The target is a DUF6985 domain-containing protein from Capsulimonas.

Target sequence: MSERVIQDPVFGTIVGDDGIWEAREPVEFLGRLILLLIDADEKAGPTEHQRQRFREFLEKRDTLKPGLEAAIFQYYQDENEMYRTFLAQDEIGEYLPTLTTPEQIWDLTAPVAIHIPRQSPEDQEDMDCDLAIEWSTSWDVEHGLKTCYRNWEIVAVVMP

Starting nanobody, numbered sequentially along the chain: EVQLVESGGGLVQPGGSLRLSCAASGRTSGISAMGWFRQAPGQEREFVALIIWFLGITDYSDSAKGRFTISRDNAKNTVYLQMNSLKPEDTGVYFCAARRYTLGALDYWGQGTQVTVSS

Computed backbone of the complex, before any changes:
């Protein structure tokens, strides 16, 4: 399948393959340059709703850290026992340390992508996620973590 | 598209050291991990070492632990494998690999560099 390249008024140059579009320019978030990915029609590309979510992200990105910190920290505390079953005993202290403050979560996580999902009711589960941030984590290097927003409320923190 | 170029292989005596390098070029934003695998003649390719790019977390095979060190240079998009106390069983072709965090489990591989440990 040929790759498709378009110029989007909001996302800039994006490259699509099989309905998955990637921006050529990385996005700045939390002091890092990360990927921007949009799930959209493979011919028409992104929708105006997706463009609006990204404009809002650019406005809000310097304000999102405290909410993400709290949500990821809570997930870490809640899912600790599950992750202990995936790690060898000699890995737990290094990759799944006990945390006592939410700020410590940033020693274990880093953002890697902004993902704007397709806005189709048939493709969504019970949650209507309209923007997600994907993370690399020390405790799950294979899968990472995904934080999902709906209208700028965090509605899910999941292993993708 | 990511291109990986290995260097630093060669012939070394048992007990010696080598430092392998792997430079990534092309669409390197989004590289989430880089690592090393090796293959001896007649054997399957085996894991040697991995570094998680943004966090700097490293993982090693049992045979590499204590002798090999993986490291990175973010500015050059380069990963290194320092191999010490080399043994004849370390002989093989060493491949650099990278995972780009995009829309699937796409892995990129270099052409490989030969490491020969022999008297």
């Amino acid at each position: 399948m040929s790759e498709r390249v378009i110029q989007d008024p909001v996302f800039g140059t994006i490259v699509g393959d099989d309905g998955i579009w990637e921006a050529r320019e990385p996005v700045e978030f939390l002091g890092r340059l990360i990927l921007l990915l949009i799930d959209a029609d493979e011919k028409a590309g992104p929708t105006e709703h997706q463009r609006q979510r990204f404009r809002e992200f650019l406005e809000k990105r310097d304000t999102l850290k405290p909410g993400l910190e709290a949500a990821i920290f809570q997930y870490y505390q809640d899912e600790n026992e599950m992750y202990r079953t995936f790690l060898a005993q000699d890995e737990i202290g290094e990759y799944l340390p006990t945390l006592t403050t939410p700020e410590q979560i940033w020693d274990l996580t880093a953002p890697v992508a902004i993902h704007i999902p397709r806005q189709s009711p048939e493709d969504q589960e019970d949650m209507d996620c309209d923007l997600a941030i994907e993370w690399s984590t020390s405790w799950d290097v294979e899968h990472g973590l995904k934080t999902c927003y709906r209208n700028w409320e965090i509605v899910a923190v999941v292993m993708p | 598209e990511v291109q990986l170029v290995e260097s630093g292989g060669g012939l070394v005596q048992p007990g010696g050291s080598l430092r392998l390098s792997c430079a990534a070029s092309g669409r390197t934003s989004g590289i989430s991990a880089m690592g090393w695998f090796r293959q001896a003649p007649g054997q399957e390719r085996e894991f040697v070492a991995l570094i998680i790019w943004f966090l700097g977390i490293t993982d090693y095979s049992d045979s590499a632990k204590g002798r090999f060190t993986i490291s990175r240079d973010n500015a050059k998009n380069t990963v290194y494998l320092q191999m010490n106390s080399l043994k004849p069983e370390d002989t093989g072709v060493y491949f650099c690999a990278a995972r780009r965090y995009t829309l699937g489990a796409l892995d990129y591989w270099g052409q490989g560099t030969q490491v020969t440990v022999s008297s």

All structures and effects on binding described here come from computer prediction, not from laboratory measurement.

## Arg100Lys

Suppose Arg100Lys were introduced into the binder. What would happen to its binding? It is predicted to weaken greatly. In the parent, the best design so far, Arg100 of CDR3 forms a salt bridge with target Glu22. With lysine, the binder cannot be placed reliably. The charge is preserved, so arginine's reach and forked tip may matter.

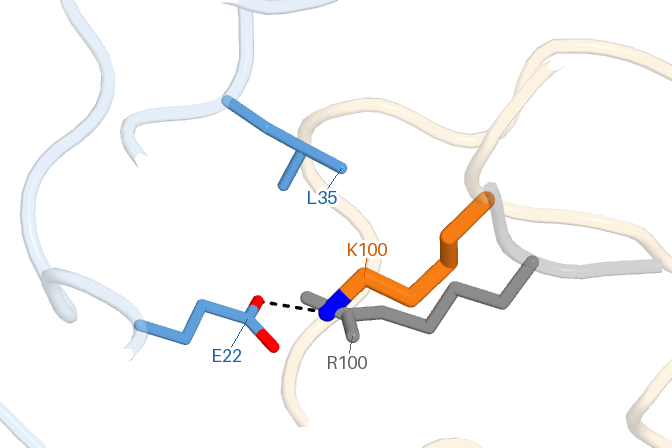
Arg100Lys near target Glu22 and Leu35, with the old side chain gray, the new one orange and target residues blue. Dashes in these pictures mark polar contacts in a single prediction; only those that persist from model to model count as bonds in the text.

## Gly30Pro

Would Gly30Pro be a step backward? Yes, predicted binding worsens. Gly30 in CDR1 only grazes target Leu35, and the proline candidate has no dependable binding position. Proline's rigid ring may restrict a loop that needs to bend here.

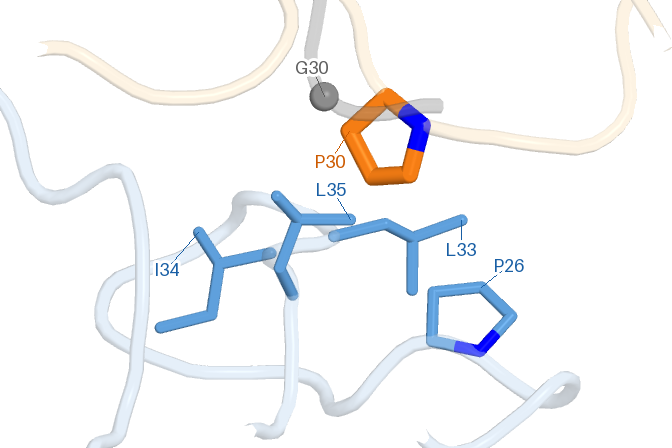
Gly30Pro near target Pro26, Leu33, Ile34 and Leu35.

## Leu55Phe and Leu103Ile

After Leu55Phe and Leu103Ile, does the binder attach better? No, it is expected to attach less well. Leu55 in CDR2 rests against target Leu108, Thr109, Ala110, Ser136 and Thr137, while Leu103 in CDR3 has no stable contact. The candidate's placement is uncertain. Phenylalanine might crowd the site, but either change could be responsible.

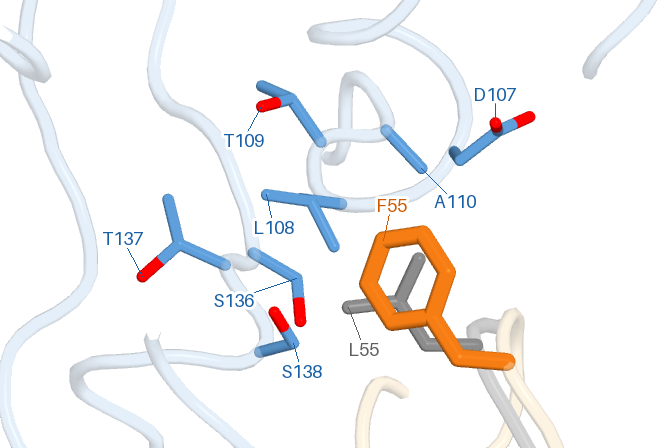
Leu55Phe near target residues 107–110 and 136–138.

## Ser29Leu

Does the Ser29Leu candidate bind more tightly or more loosely than its parent? More tightly, the prediction says. Ser29 in CDR1 just brushes target Leu35, whereas leucine nestles against Pro26, Ile34 and Leu35. Covering this hydrophobic patch probably explains the gain. This candidate becomes the parent.

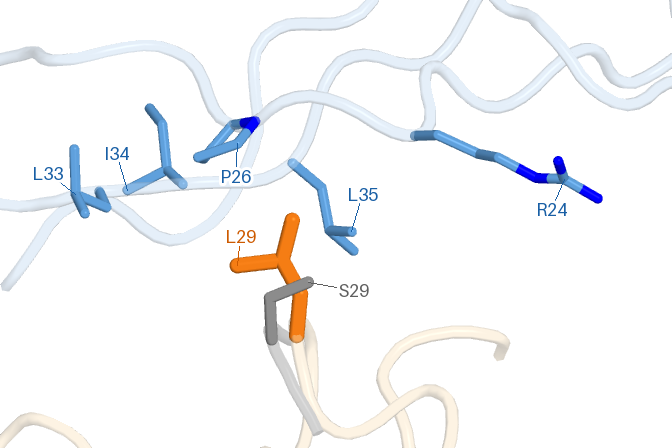
Ser29Leu near target Pro26, Ile34 and Leu35.

## Ser32Arg

How would you describe the impact of Ser32Arg? Negligible, according to the prediction. Ser32 in CDR1 has no lasting contact, while arginine hydrogen-bonds to the backbone of target Val141 and Glu142. However, the binder shifts: its Phe54 loses target Arg32 and Val112, and its Leu55 loses Leu108. Gains and losses seem to cancel, and the parent stays.

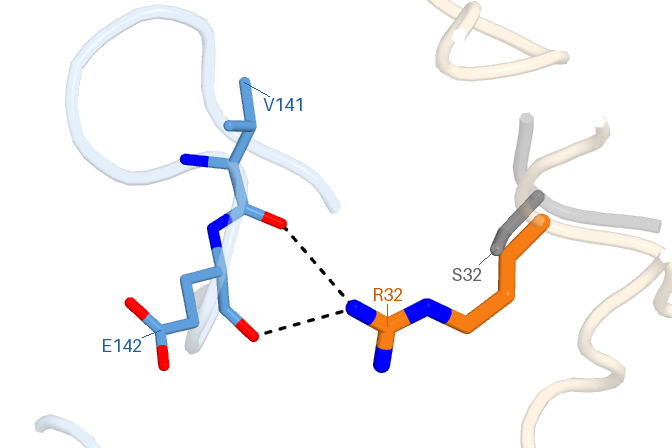
Ser32Arg near target Val141 and Glu142.

## Leu55Val

Is the Leu55Val candidate expected to keep, gain or lose binding? It is expected to lose some. Valine still meets target Leu108 and Thr109 but gives up Ala110 and Thr137. The shorter side chain apparently covers too little, even though binder Leu29 picks up target Leu33.

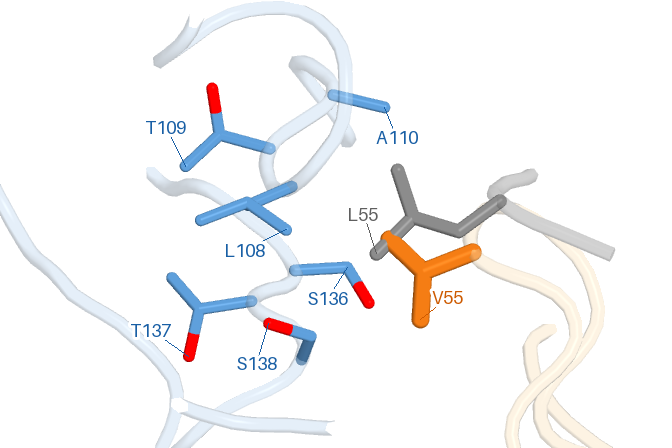
Leu55Val near target Leu108, Thr109, Ala110 and Thr137.

## Ser32Thr and Tyr101Ile

Suppose Ser32Thr and Tyr101Ile were introduced together. What would happen? Predicted binding improves. Threonine reaches target Val112, which serine did not. In CDR3, Tyr101 touched target Leu35, Leu37, Val112, Ala113 and Glu134, hydrogen-bonding to the last; isoleucine keeps only packing against Val112 and Glu134. Binder Arg99 also loses its hydrogen bond to the Val141 backbone.

Compact side chains may fit better around Val112, but the contacts do not readily explain the gain, and neither change can be credited alone. Both are carried forward.

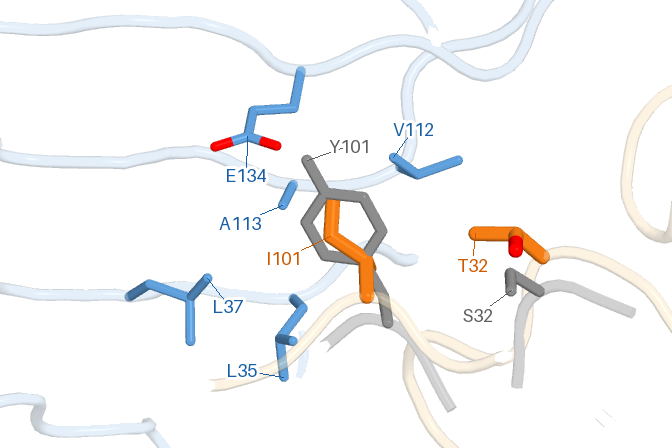
Tyr101Ile and Ser32Thr near target Leu35, Leu37, Val112, Ala113 and Glu134.

## Arg100Ile

Would Arg100Ile set the binder back? Yes, modelled binding worsens. The salt bridge to target Glu22 disappears, and isoleucine finds no stable partner. Binder Ile101 also loses Glu134, while Leu55 trades Ala110 for Ser138. Taken with the lysine result, this suggests that Glu22 is best served by arginine specifically.

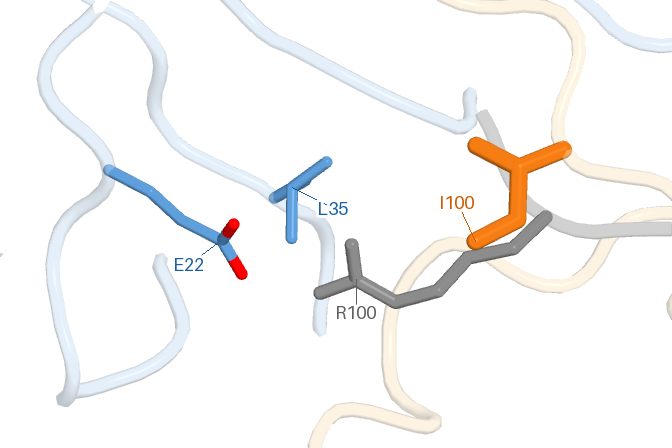
Arg100Ile near target Glu22 and Leu35.

## Arg27Tyr and Leu29Ser

With Arg27Tyr and Leu29Ser, does the binder attach better than before? No, it is predicted to attach far less well. Arg27 in CDR1 formed salt bridges with target Glu3 and Glu22; tyrosine instead packs against and hydrogen-bonds to Arg24. Serine abandons most of the hydrophobic patch, only skimming Leu35. New CDR3 contacts with target Glu142 and Leu37 do not compensate. Undoing the earlier leucine gain probably accounts for part of the loss.

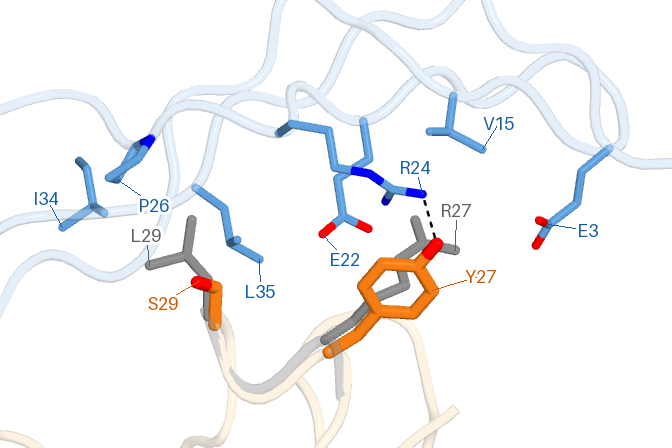
Arg27Tyr and Leu29Ser near target Glu3, Glu22, Arg24, Pro26, Ile34 and Leu35.

## Arg27Lys and Ile52Pro

Do Arg27Lys and Ile52Pro make binding tighter or looser? Looser, in the model. Lysine keeps the salt bridge to target Glu3 but not Glu22. In CDR2, proline retains Val141 but lacks isoleucine's contact with Ser138, and it may distort the backbone. Nearby, binder Leu55 loses Thr137 and Ile57 gains Glu94. Either change could carry the cost.

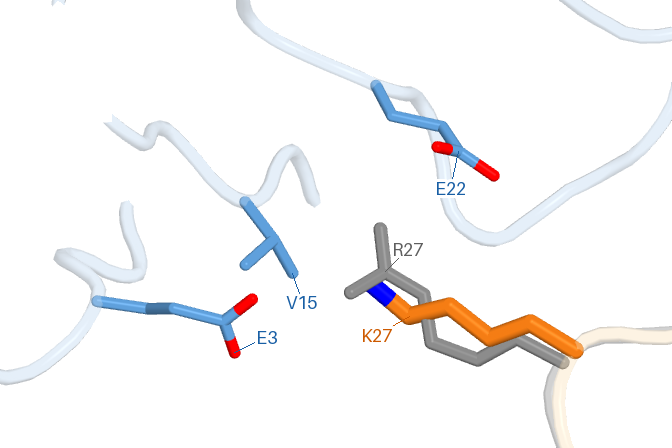
Arg27Lys near target Glu3, Val15 and Glu22.

## Leu55Asn

What impact does Leu55Asn have? A positive one, by prediction. Leucine lay against target Leu108, Thr109, Ala110 and Thr137, whereas asparagine hydrogen-bonds to Ser138 and the backbone of Asp107. Binder Phe54 leaves Val112 and takes over Leu108 and Thr109, and Thr32 gains Ser136.

Asparagine seems to satisfy polar groups that leucine, valine and phenylalanine side chains cannot, while its neighbor supplies the packing. The change joins the parent.

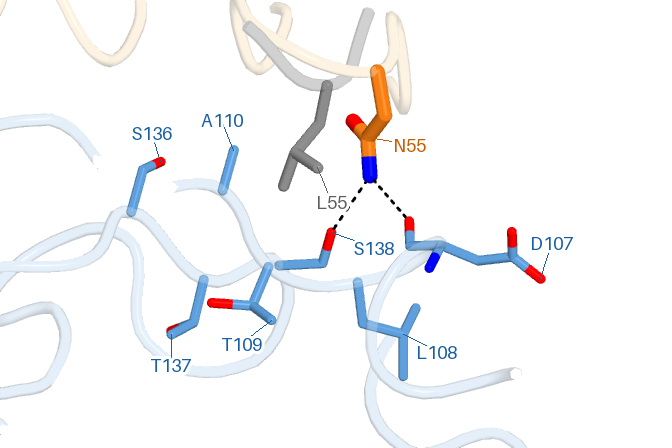
Leu55Asn near target Asp107, Leu108, Thr109 and Ser138.

## Leu29Phe and Ile57Asn

Should a candidate with Leu29Phe and Ile57Asn keep, gain or lose binding? It is predicted to lose binding. Phenylalanine touches the same target residues as leucine: Pro26, Leu33, Ile34 and Leu35. In CDR2, Ile57 lightly touched Glu94 and Ser138, and asparagine hydrogen-bonds to Ser138. These contacts leave the decline unexplained.

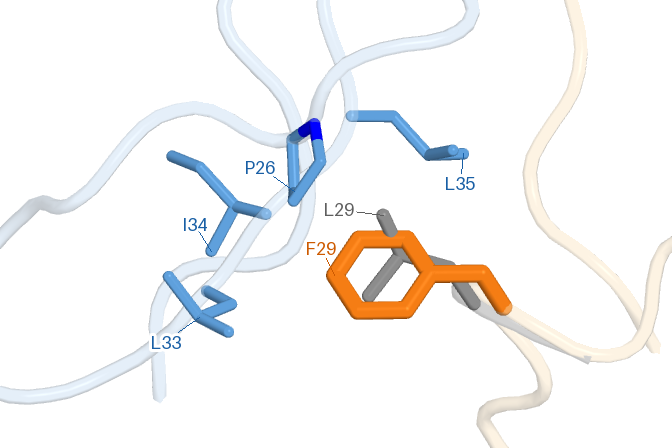
Leu29Phe near target Pro26, Leu33, Ile34 and Leu35.

## Phe54Leu

Suppose the binder carried Phe54Leu. What would become of its binding? It is expected to weaken sharply. The CDR2 ring spans target Arg32, Leu108, Thr109, Ala110, Ser136 and Thr137, but leucine holds only Ala110. Binder Asn55 also loses its hydrogen bond to Ser138. The broad ring probably both fills this site and steadies its neighbor.

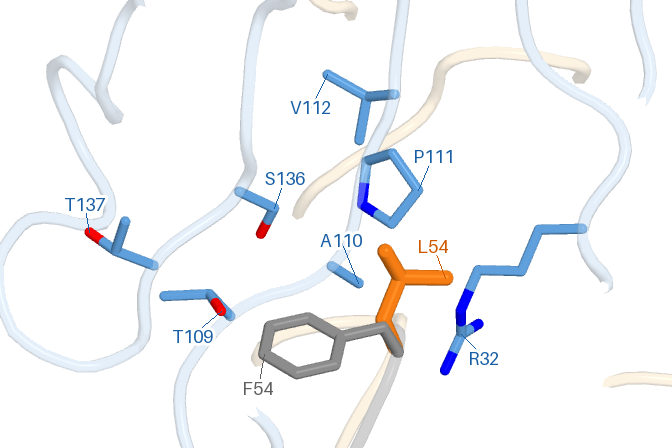
Phe54Leu near target Arg32, Thr109, Ala110, Ser136 and Thr137.

## Asp59Phe and Arg99Tyr

Would Asp59Phe with Arg99Tyr be a step backward? No, the prediction is a step forward. Asp59 in CDR2 touched only target Tyr95, while phenylalanine adds Ile92 and Gly93. In CDR3, tyrosine gives up arginine's hydrogen bond to the Glu142 backbone but lies against both Val141 and Glu142. Binder Leu50 gains Val141, though Phe54 loses Thr137.

The rings plausibly bury more surface, and removing aspartate may ease repulsion from an acidic target loop. Their separate contributions are unknown, and both changes are kept.

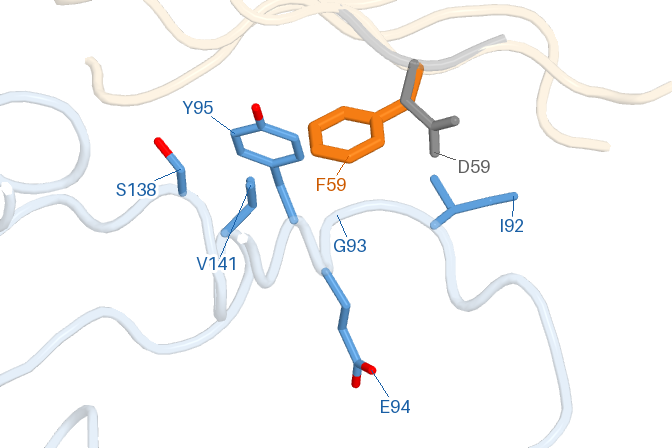
Asp59Phe near target Ile92, Gly93 and Tyr95.

## Leu50Arg and Ile52Leu

Does the binder attach better after Leu50Arg and Ile52Leu? No, its predicted attachment is poorer. Both CDR2 positions still touch target Val141, and position 52 keeps Ser138, but binder Phe59 loses Gly93. A charge beside hydrophobic Val141 may be costly, or leucine's different branching may fit less well.

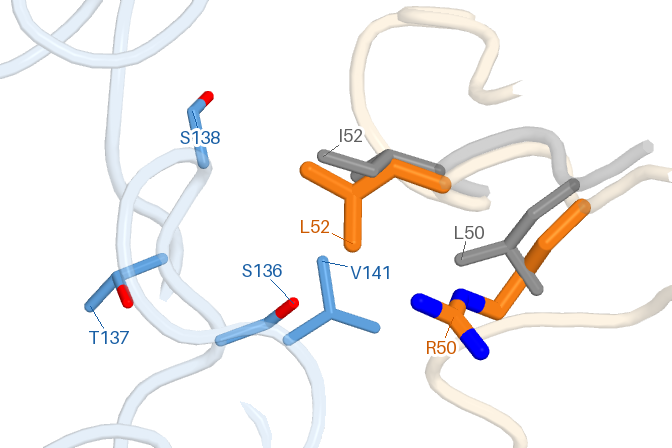
Leu50Arg and Ile52Leu near target Ser138 and Val141.

## Leu103Asn

Does Leu103Asn tighten or loosen binding? Neither; the candidate is predicted to bind about as well. Leu103 now rests on target Ile20, Leu37 and His115, whereas asparagine merely grazes Ile20. That packing apparently contributes little. The parent keeps its leucine.

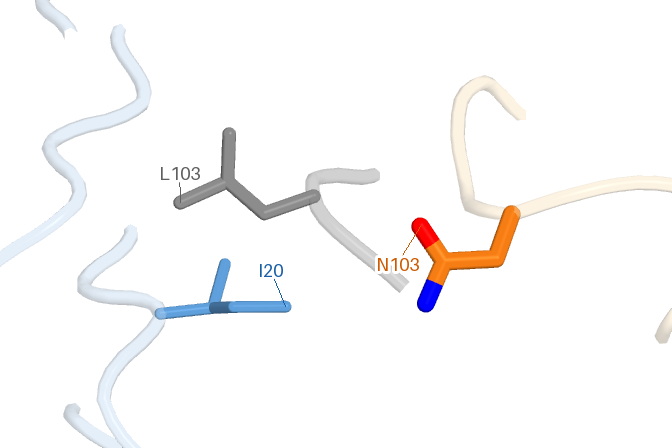
Leu103Asn near target Ile20, with the old binder overlaid on the new pose.

## Arg27Gly

How would you describe the effect of Arg27Gly? Negligible, as modelled. In this parent, Arg27 no longer forms its earlier salt bridges. It touches target Val15 and sits near the like-charged Arg24. Glycine makes no stable contact, so lost packing may be offset by relief from repulsion. The parent is retained.

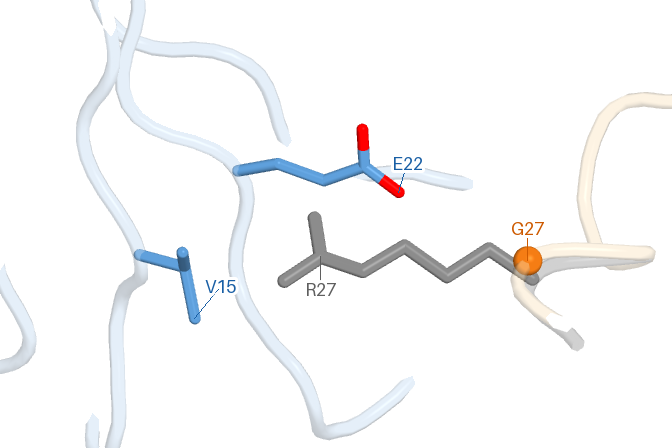
Arg27Gly near target Val15 and Glu22.

## What the target favors

The best design carries Ser29Leu, Ser32Thr, Leu55Asn, Asp59Phe, Arg99Tyr and Tyr101Ile. It is predicted to bind far better than the starting nanobody, with a confidently modelled interface.

Final sequence: EVQLVESGGGLVQPGGSLRLSCAASGRTLGITAMGWFRQAPGQEREFVALIIWFNGITFYSDSAKGRFTISRDNAKNTVYLQMNSLKPEDTGVYFCAAYRITLGALDYWGQGTQVTVSS

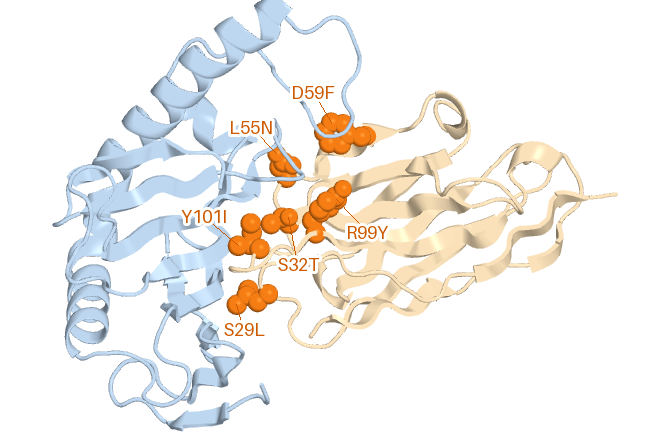
The final complex, with the target pale blue, the binder pale orange and side chains that differ from the start as orange spheres.

The predictions favor an interface built on four binder residues. Phe54 lays a broad ring across target residues 108–110, and Asn55 offers an amide to Ser138 and the Asp107 backbone. Arg100 pairs with target Glu22, and Leu29 covers the hydrophobic patch of Pro26, Ile34 and Leu35.

With evidence only from paired changes, they also favor compact Thr32 and Ile101 around target Val112, aromatic Phe59 against Ile92 and Tyr95, and aromatic Tyr99 against Val141 and Glu142. Binder Leu50 and Ile52 are best kept beside Val141. Positions 27 and 103 appear tolerant in the final design.

The predictions argue against shrinking Phe54, replacing Arg100 even with lysine, putting proline at position 30, or returning position 55 to a hydrophobic side chain.